Student: How does a binder grip a mostly greasy, helical surface with charged residues at its edge? The target is a DUF1440 domain-containing protein from Georgenia, and the design is a 67-residue minibinder.

Target: MRTDLVQDAAATVVAGVGASWVMNRATTAFQARQSAESRRREEEASSDVAYAALVQQAAALVGGRLDPGTAERLGLAFHYAMGTALVPGYVLLRRRLGLRPVPAGLVLGLSVSVVVDEVANPLVGSAAPPGDYPLASHLRGLVGHVAFGLAVPVLFEATTALLRRLSRP

Starting design: MKRPKTRDERLMDEFFEEYRKERRKLYRKFLRLPREGNPDAAFWAVVILILDTFVFGIAVFLAIDLA

Folding the sequences together gives this model.
Amino acid sequence: MRTDLVQDAAATVVAGVGASWVMNRATTAFQARQSAESRRREEEASSDVAYAALVQQAAALVGGRLDPGTAERLGLAFHYAMGTALVPGYVLLRRRLGLRPVPAGLVLGLSVSVVVDEVANPLVGSAAPPGDYPLASHLRGLVGHVAFGLAVPVLFEATTALLRRLSRP
Amino acid sequence: MKRPKTRDERLMDEFFEEYRKERRKLYRKFLRLPREGNPDAAFWAVVILILDTFVFGIAVFLAIDLA
Repeated sequence: MRTDLVQDAAATVVAGVGASWVMNRATTAFQARQSAESRRREEEASSDVAYAALVQQAAALVGGRLDPGTAERLGLAFHYAMGTALVPGYVLLRRRLGLRPVPAGLVLGLSVSVVVDEVANPLVGSAAPPGDYPLASHLRGLVGHVAFGLAVPVLFEATTALLRRLSRP
Repeated sequence: MKRPKTRDERLMDEFFEEYRKERRKLYRKFLRLPREGNPDAAFWAVVILILDTFVFGIAVFLAIDLA
């Protein structure tokens, strides 16, 4: 099968940026409905937004520290960059494992939720240990990554279909 | 014998050449700054991280398509 790398790259960027935005909106909506006690426990476990904390940890590796506003902006940029970098995982599940779009997106999103939020972030110090967070924080992460995992196939396949139609001879 | 590159292959070569040019510029800015406690050095280090993360995803995708 010959693929159009430009179309695949475009679909990757659209899906990654779009799904990252959808995830951000879903987690914000979930957080707005959390109890005051749940929010207080979460703040006791960590004072920073997760992506801001991650870029602060990266800054610390070179002996520096970012002001909080810059860490938040760069953390958001990193969130979109990471979301885009994960879309190849969806493509791998589709093309090499033969999964249908929705299952592939859900496997991707759930795997990232476990690997990133529950294992990698605590181990590198960008998040507190999982036991320090209330259940609502874990559910918010799960909701966000499910939203991400559902948005990726919708956006990738729609973009691919549109670009293919626009390229019809 | 080497086959001619397709249009897509040429575009990806240009993309990675531009990436290498931009990364060198950013890395030079980082190297010119004192590192310890310096927010400007931290800023450029994180900008490089963001760029590398994005490009790594594109590079992995290319490897998937070619394999």

Tutor: It has to fit nonpolar side chains together while leaving polar groups with partners or water. All structures and binding changes here are computed, and none is confirmed by measurement. Each mutant is built on and compared with the best design so far, the reference.

Student: How should the L11I, P34K, L62V mutant rank against the start?

Tutor: Far above it in predicted binding, so it becomes the reference. In the binder's first helix, K34 hydrogen-bonds to the backbone of target V62, where proline has no lasting contact. I11 keeps the leucine's contact with target V6, while binder V62, in the second helix, only grazes target L5. No single mutation can take the credit.

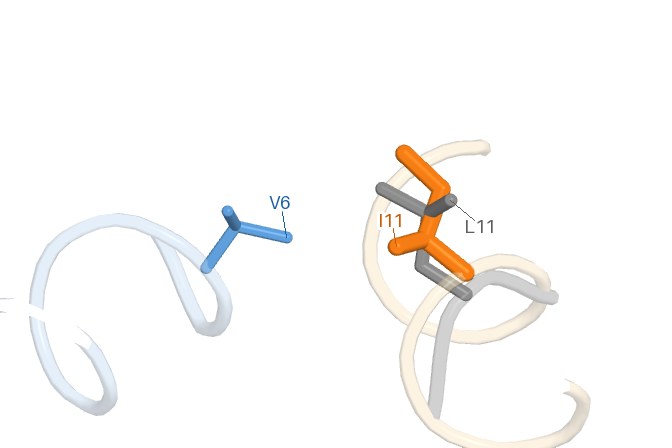
L11I beside target V6, with the old side chain gray, the new one orange and target residues blue. Each close-up shows one of several predicted models, with close polar atoms joined by dashes; the text counts only contacts that most of the models share.

Student: Is T53I with D65N a gain in affinity?

Tutor: No, predicted affinity falls, and the reference stays. Binder I53 meets target F78, A81 and M82, as threonine does. N65 removes a like charge near target D8 but trades the salt bridge to target R95 for a hydrogen bond, which may be the cost.

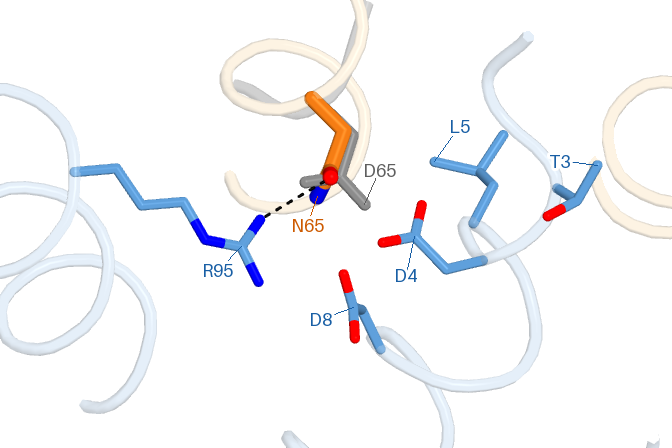
D65N near target L5, D8 and R95.

Student: Briefly, T53I alone and binding?

Tutor: Essentially no predicted effect, so it is not kept. Position 53 touches the same three target residues with or without its hydroxyl. That points to D65N as the liability in the pair.

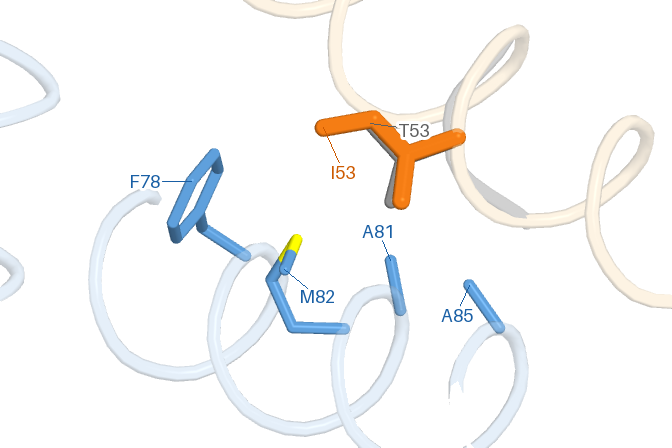
T53I beside target F78, A81 and M82.

Student: True or false: I64H would cost some binding.

Tutor: False; modelled binding is retained, and the reference stands. Binder I64 rests against target P88 and L92, whereas histidine merely brushes target R96. The contacts don't explain why losing that packing is tolerated.

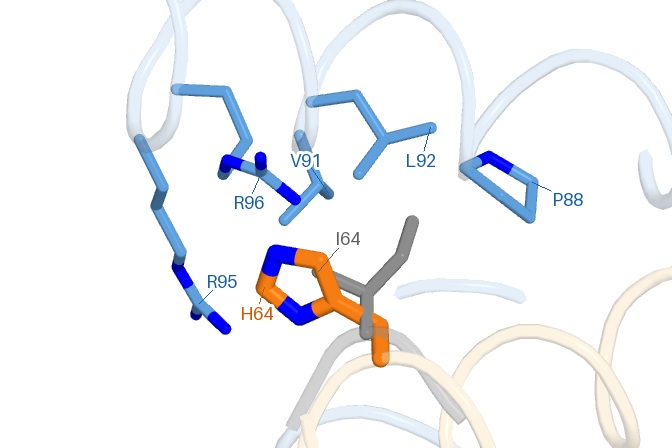
I64H near target P88, L92 and R96.

Student: Is the I50V, V62W mutant worth pursuing?

Tutor: No, it is predicted to bind worse. Binder V50 keeps target A77 and F78 but no longer reaches L74, and W62 finds no stable partner. Binder D8 also loses its hydrogen bond to the backbone of target L5. Either mutation could be responsible.

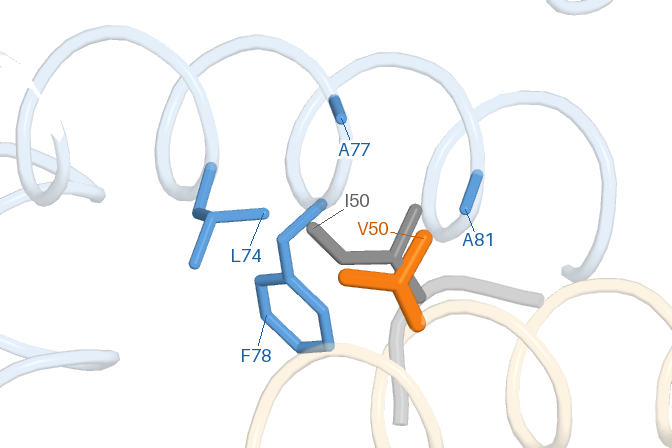
I50V beside target L74, A77 and F78.

Student: Would I50V with D65E compromise the binder's hold?

Tutor: Unlikely; the hold is expected to tighten, and this becomes the reference. Binder V50 again gives up target L74. E65 keeps the salt bridge to target R95 and, though still near target D8, adds a hydrogen bond to target T3. Glutamate's extra reach may place the charge more comfortably.

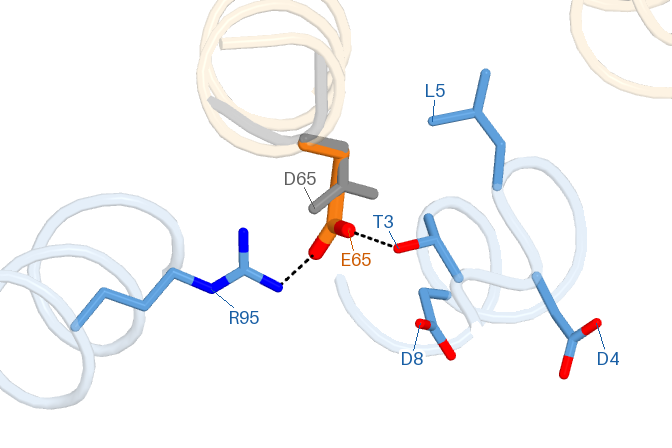
D65E near target T3, D8 and R95.

Student: Where does L49I with G57N rank?

Tutor: Far below the reference in the predictions. Binder I49 loses most of the leucine's contact with target F78. N57 hydrogen-bonds to target T84 and the backbone of A81, yet it puts a side chain where glycine already skims the target helix. Crowding may outweigh those bonds, though L49I could contribute.

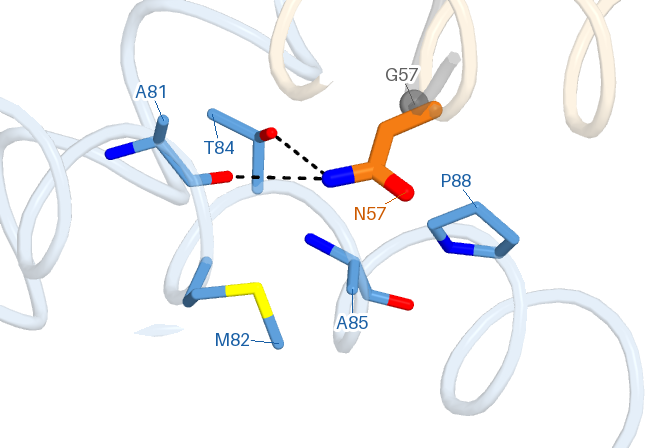
G57N facing target A81, T84 and A85.

Student: Does binder D8V raise affinity?

Tutor: No, computed affinity drops sharply. Despite lying near target D4, the aspartate hydrogen-bonds to the backbone of target L5 and V6. Valine touches target R2 and L5, but its side chain cannot make those bonds, which probably anchor the binder's first helix.

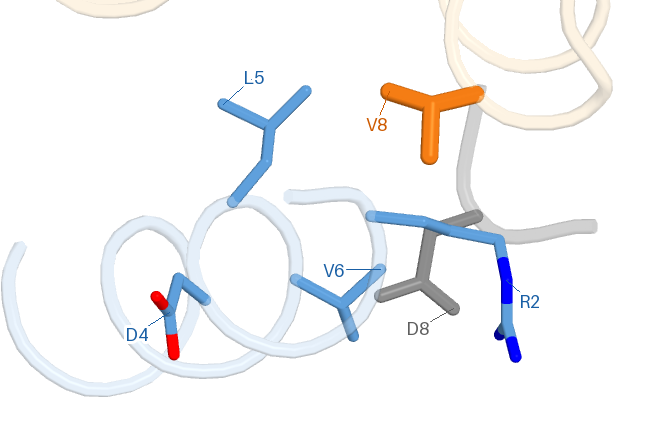
D8V near target R2, D4, L5 and V6.

Student: In short, what do V50I and G57M together do to binding?

Tutor: They are predicted to impair it severely. Binder I50 regains target L74, while M57 lies against target A85. Bulk at 57 is again a suspect, although this pair doesn't isolate it.

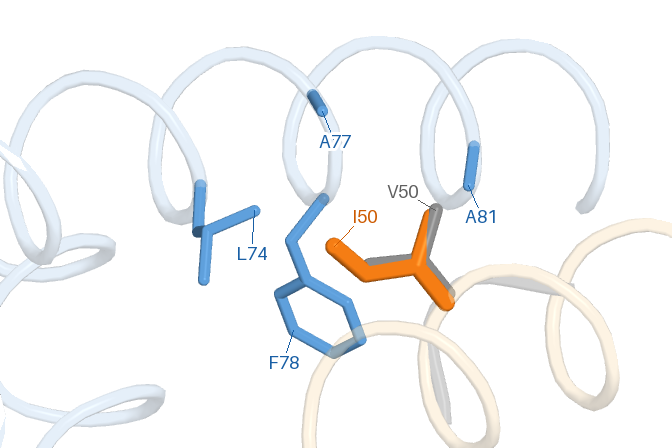
V50I beside target L74, A77 and F78.

Student: True or false: M12I with F56A would weaken binding.

Tutor: True, some predicted binding is lost. Binder I12 keeps target L5 and V6 but lacks methionine's reach to A9, and A56 loses the ring's light touch on target A85. Either loss might matter, and neither mutation is kept.

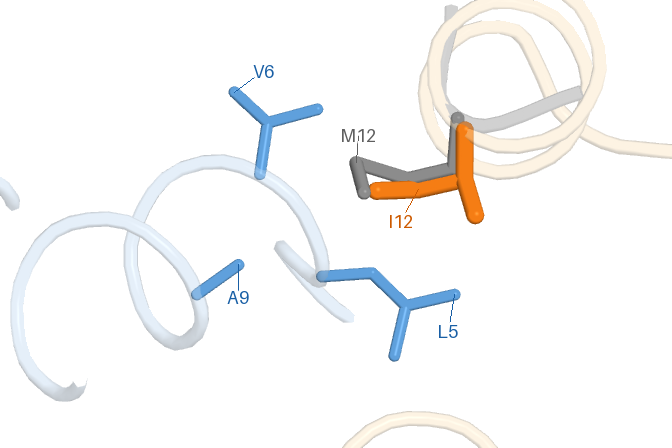
M12I beside target L5, V6 and A9.

Student: Is the F30R, A45S, L49M mutant worth taking further?

Tutor: Not for binding, which is computed to be about the same. Binder R30 has less contact with target V62 than phenylalanine does, while S45 sits against it like alanine. M49 extends beyond target F78 to V55 and A58. Gains and losses may cancel, or each may be small.

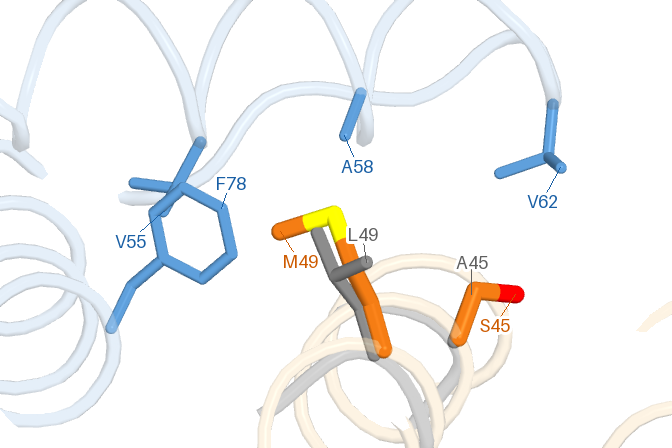
L49M and A45S near target V55, A58, V62 and F78.

Student: Would V50I alone loosen the hold?

Tutor: Unlikely; the modelled hold stays about the same, so V50 remains. Regaining target L74 apparently adds little. This suggests that D65E drives the earlier gain, and that V62W and G57M drive the losses in their pairs.

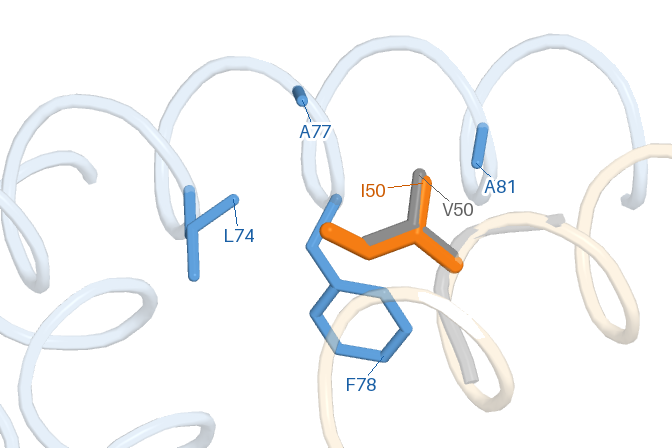
V50I facing target L74, A77, F78 and A81.

Student: How does E9V with K34I compare with the reference?

Tutor: It falls far below in predicted binding. Before and after, binder position 9 only grazes target L5, and position 34 only grazes target V62, so these contacts don't explain the drop. Elsewhere, binder D8 loses its bond to the backbone of target V6, and binder F54 leaves target Y80 and A81, hinting at a wider shift.

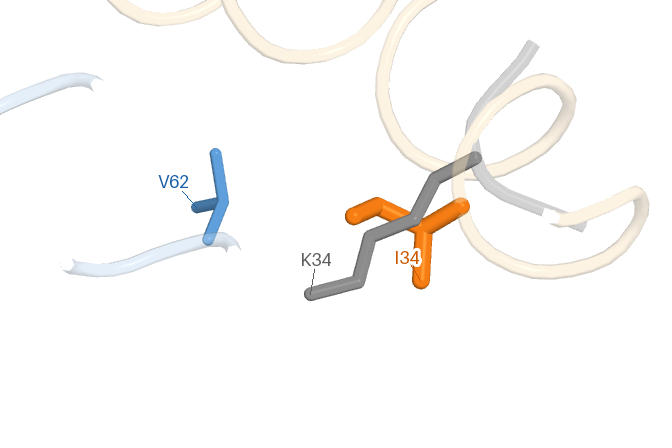
K34I beside target V62.

Student: Is F61T a gain-of-affinity mutation?

Tutor: Yes, predicted affinity improves, making this the reference. Binder F61 contacts target D8, A9, V91 and F156. Threonine keeps only D8 of these but adds a hydrogen bond to target T12. A small hydroxyl-bearing residue may suit this partly polar spot and let neighbours settle, since binder F56 now packs against target A85, and binder I64 against target V91.

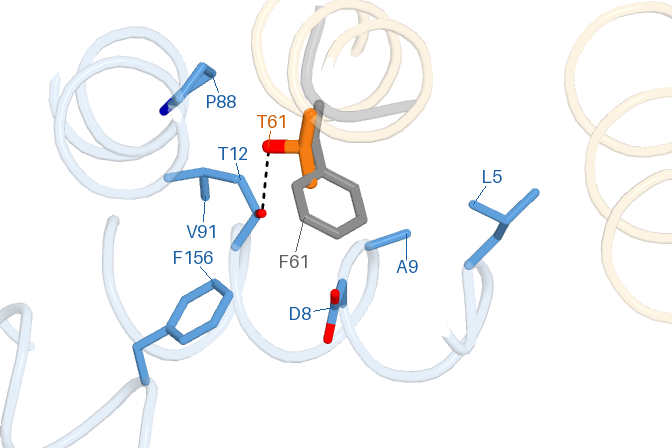
F61T near target D8, A9, T12, V91 and F156.

Student: Briefly, G57M alone and binding?

Tutor: It greatly impairs predicted binding. Binder G57 lies just within reach of target T12, T84, A85 and P88. Methionine presses on T84 and A85, while binder F56 loses target A85 and binder I64 loses target R95. The likely reason is that a side chain here props the helices apart.

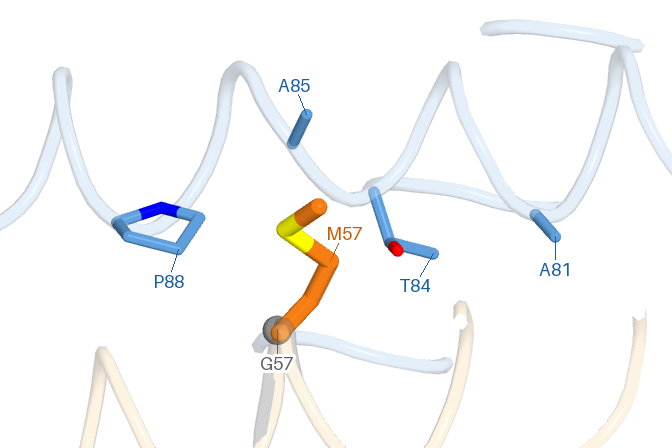
G57M facing target T84, A85 and P88.

Student: True or false: F43M would sacrifice some binding.

Tutor: False; binding is expected to hold, and the reference is unchanged. Binder F43 covers target T70 and L74, and methionine keeps only T70. The ring's contact with L74 seems dispensable.

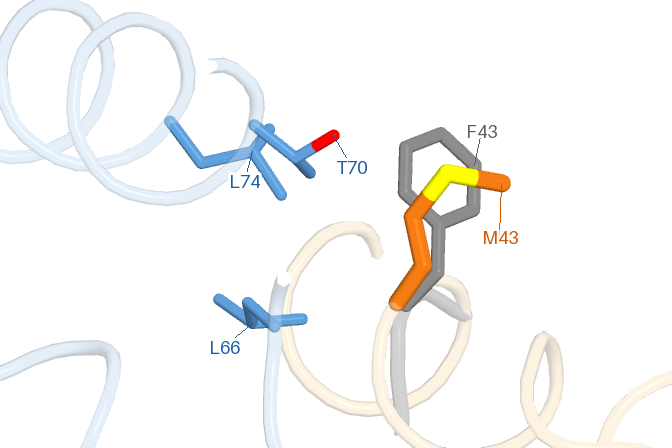
F43M near target L66, T70 and L74.

Student: Which design comes out best overall?

Tutor: The one carrying L11I, P34K, I50V, F61T, L62V and D65E. It is predicted to bind far better than the start, with a confidently modelled interface.

Final design: MKRPKTRDERIMDEFFEEYRKERRKLYRKFLRLKREGNPDAAFWAVVILVLDTFVFGIAVTVAIELA

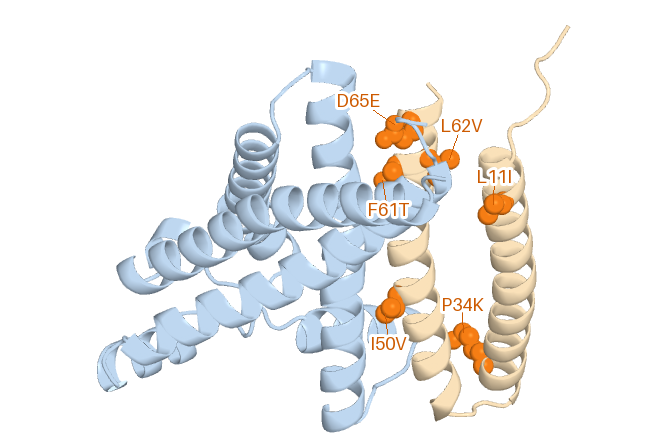
The final complex, with the target pale blue, the binder pale orange and side chains that differ from the start as orange spheres.

Student: So what does this target want from a binder?

Tutor: The predictions favor a largely nonpolar helix laid closely along the target. Binder V46, L49, V50, T53 and F54 cover the patch around target F78 and A81, while binder I11 and M12 cover target V6. Position 57 is best left as glycine, apparently to allow close approach.

They also favor specific polar partners: aspartate at binder position 8 for the backbone of target L5 and V6, threonine at 61 for target T12, and glutamate at 65 for target R95. Binder K34 is worth keeping, though its effect is never isolated. Binder positions 43, 50, 53 and 64 tolerate the alternatives tried.

The predictions argue against bulk at binder position 57, probably against tryptophan at 62, and against removing the carboxylates at 8 or 65 merely because a like charge sits nearby.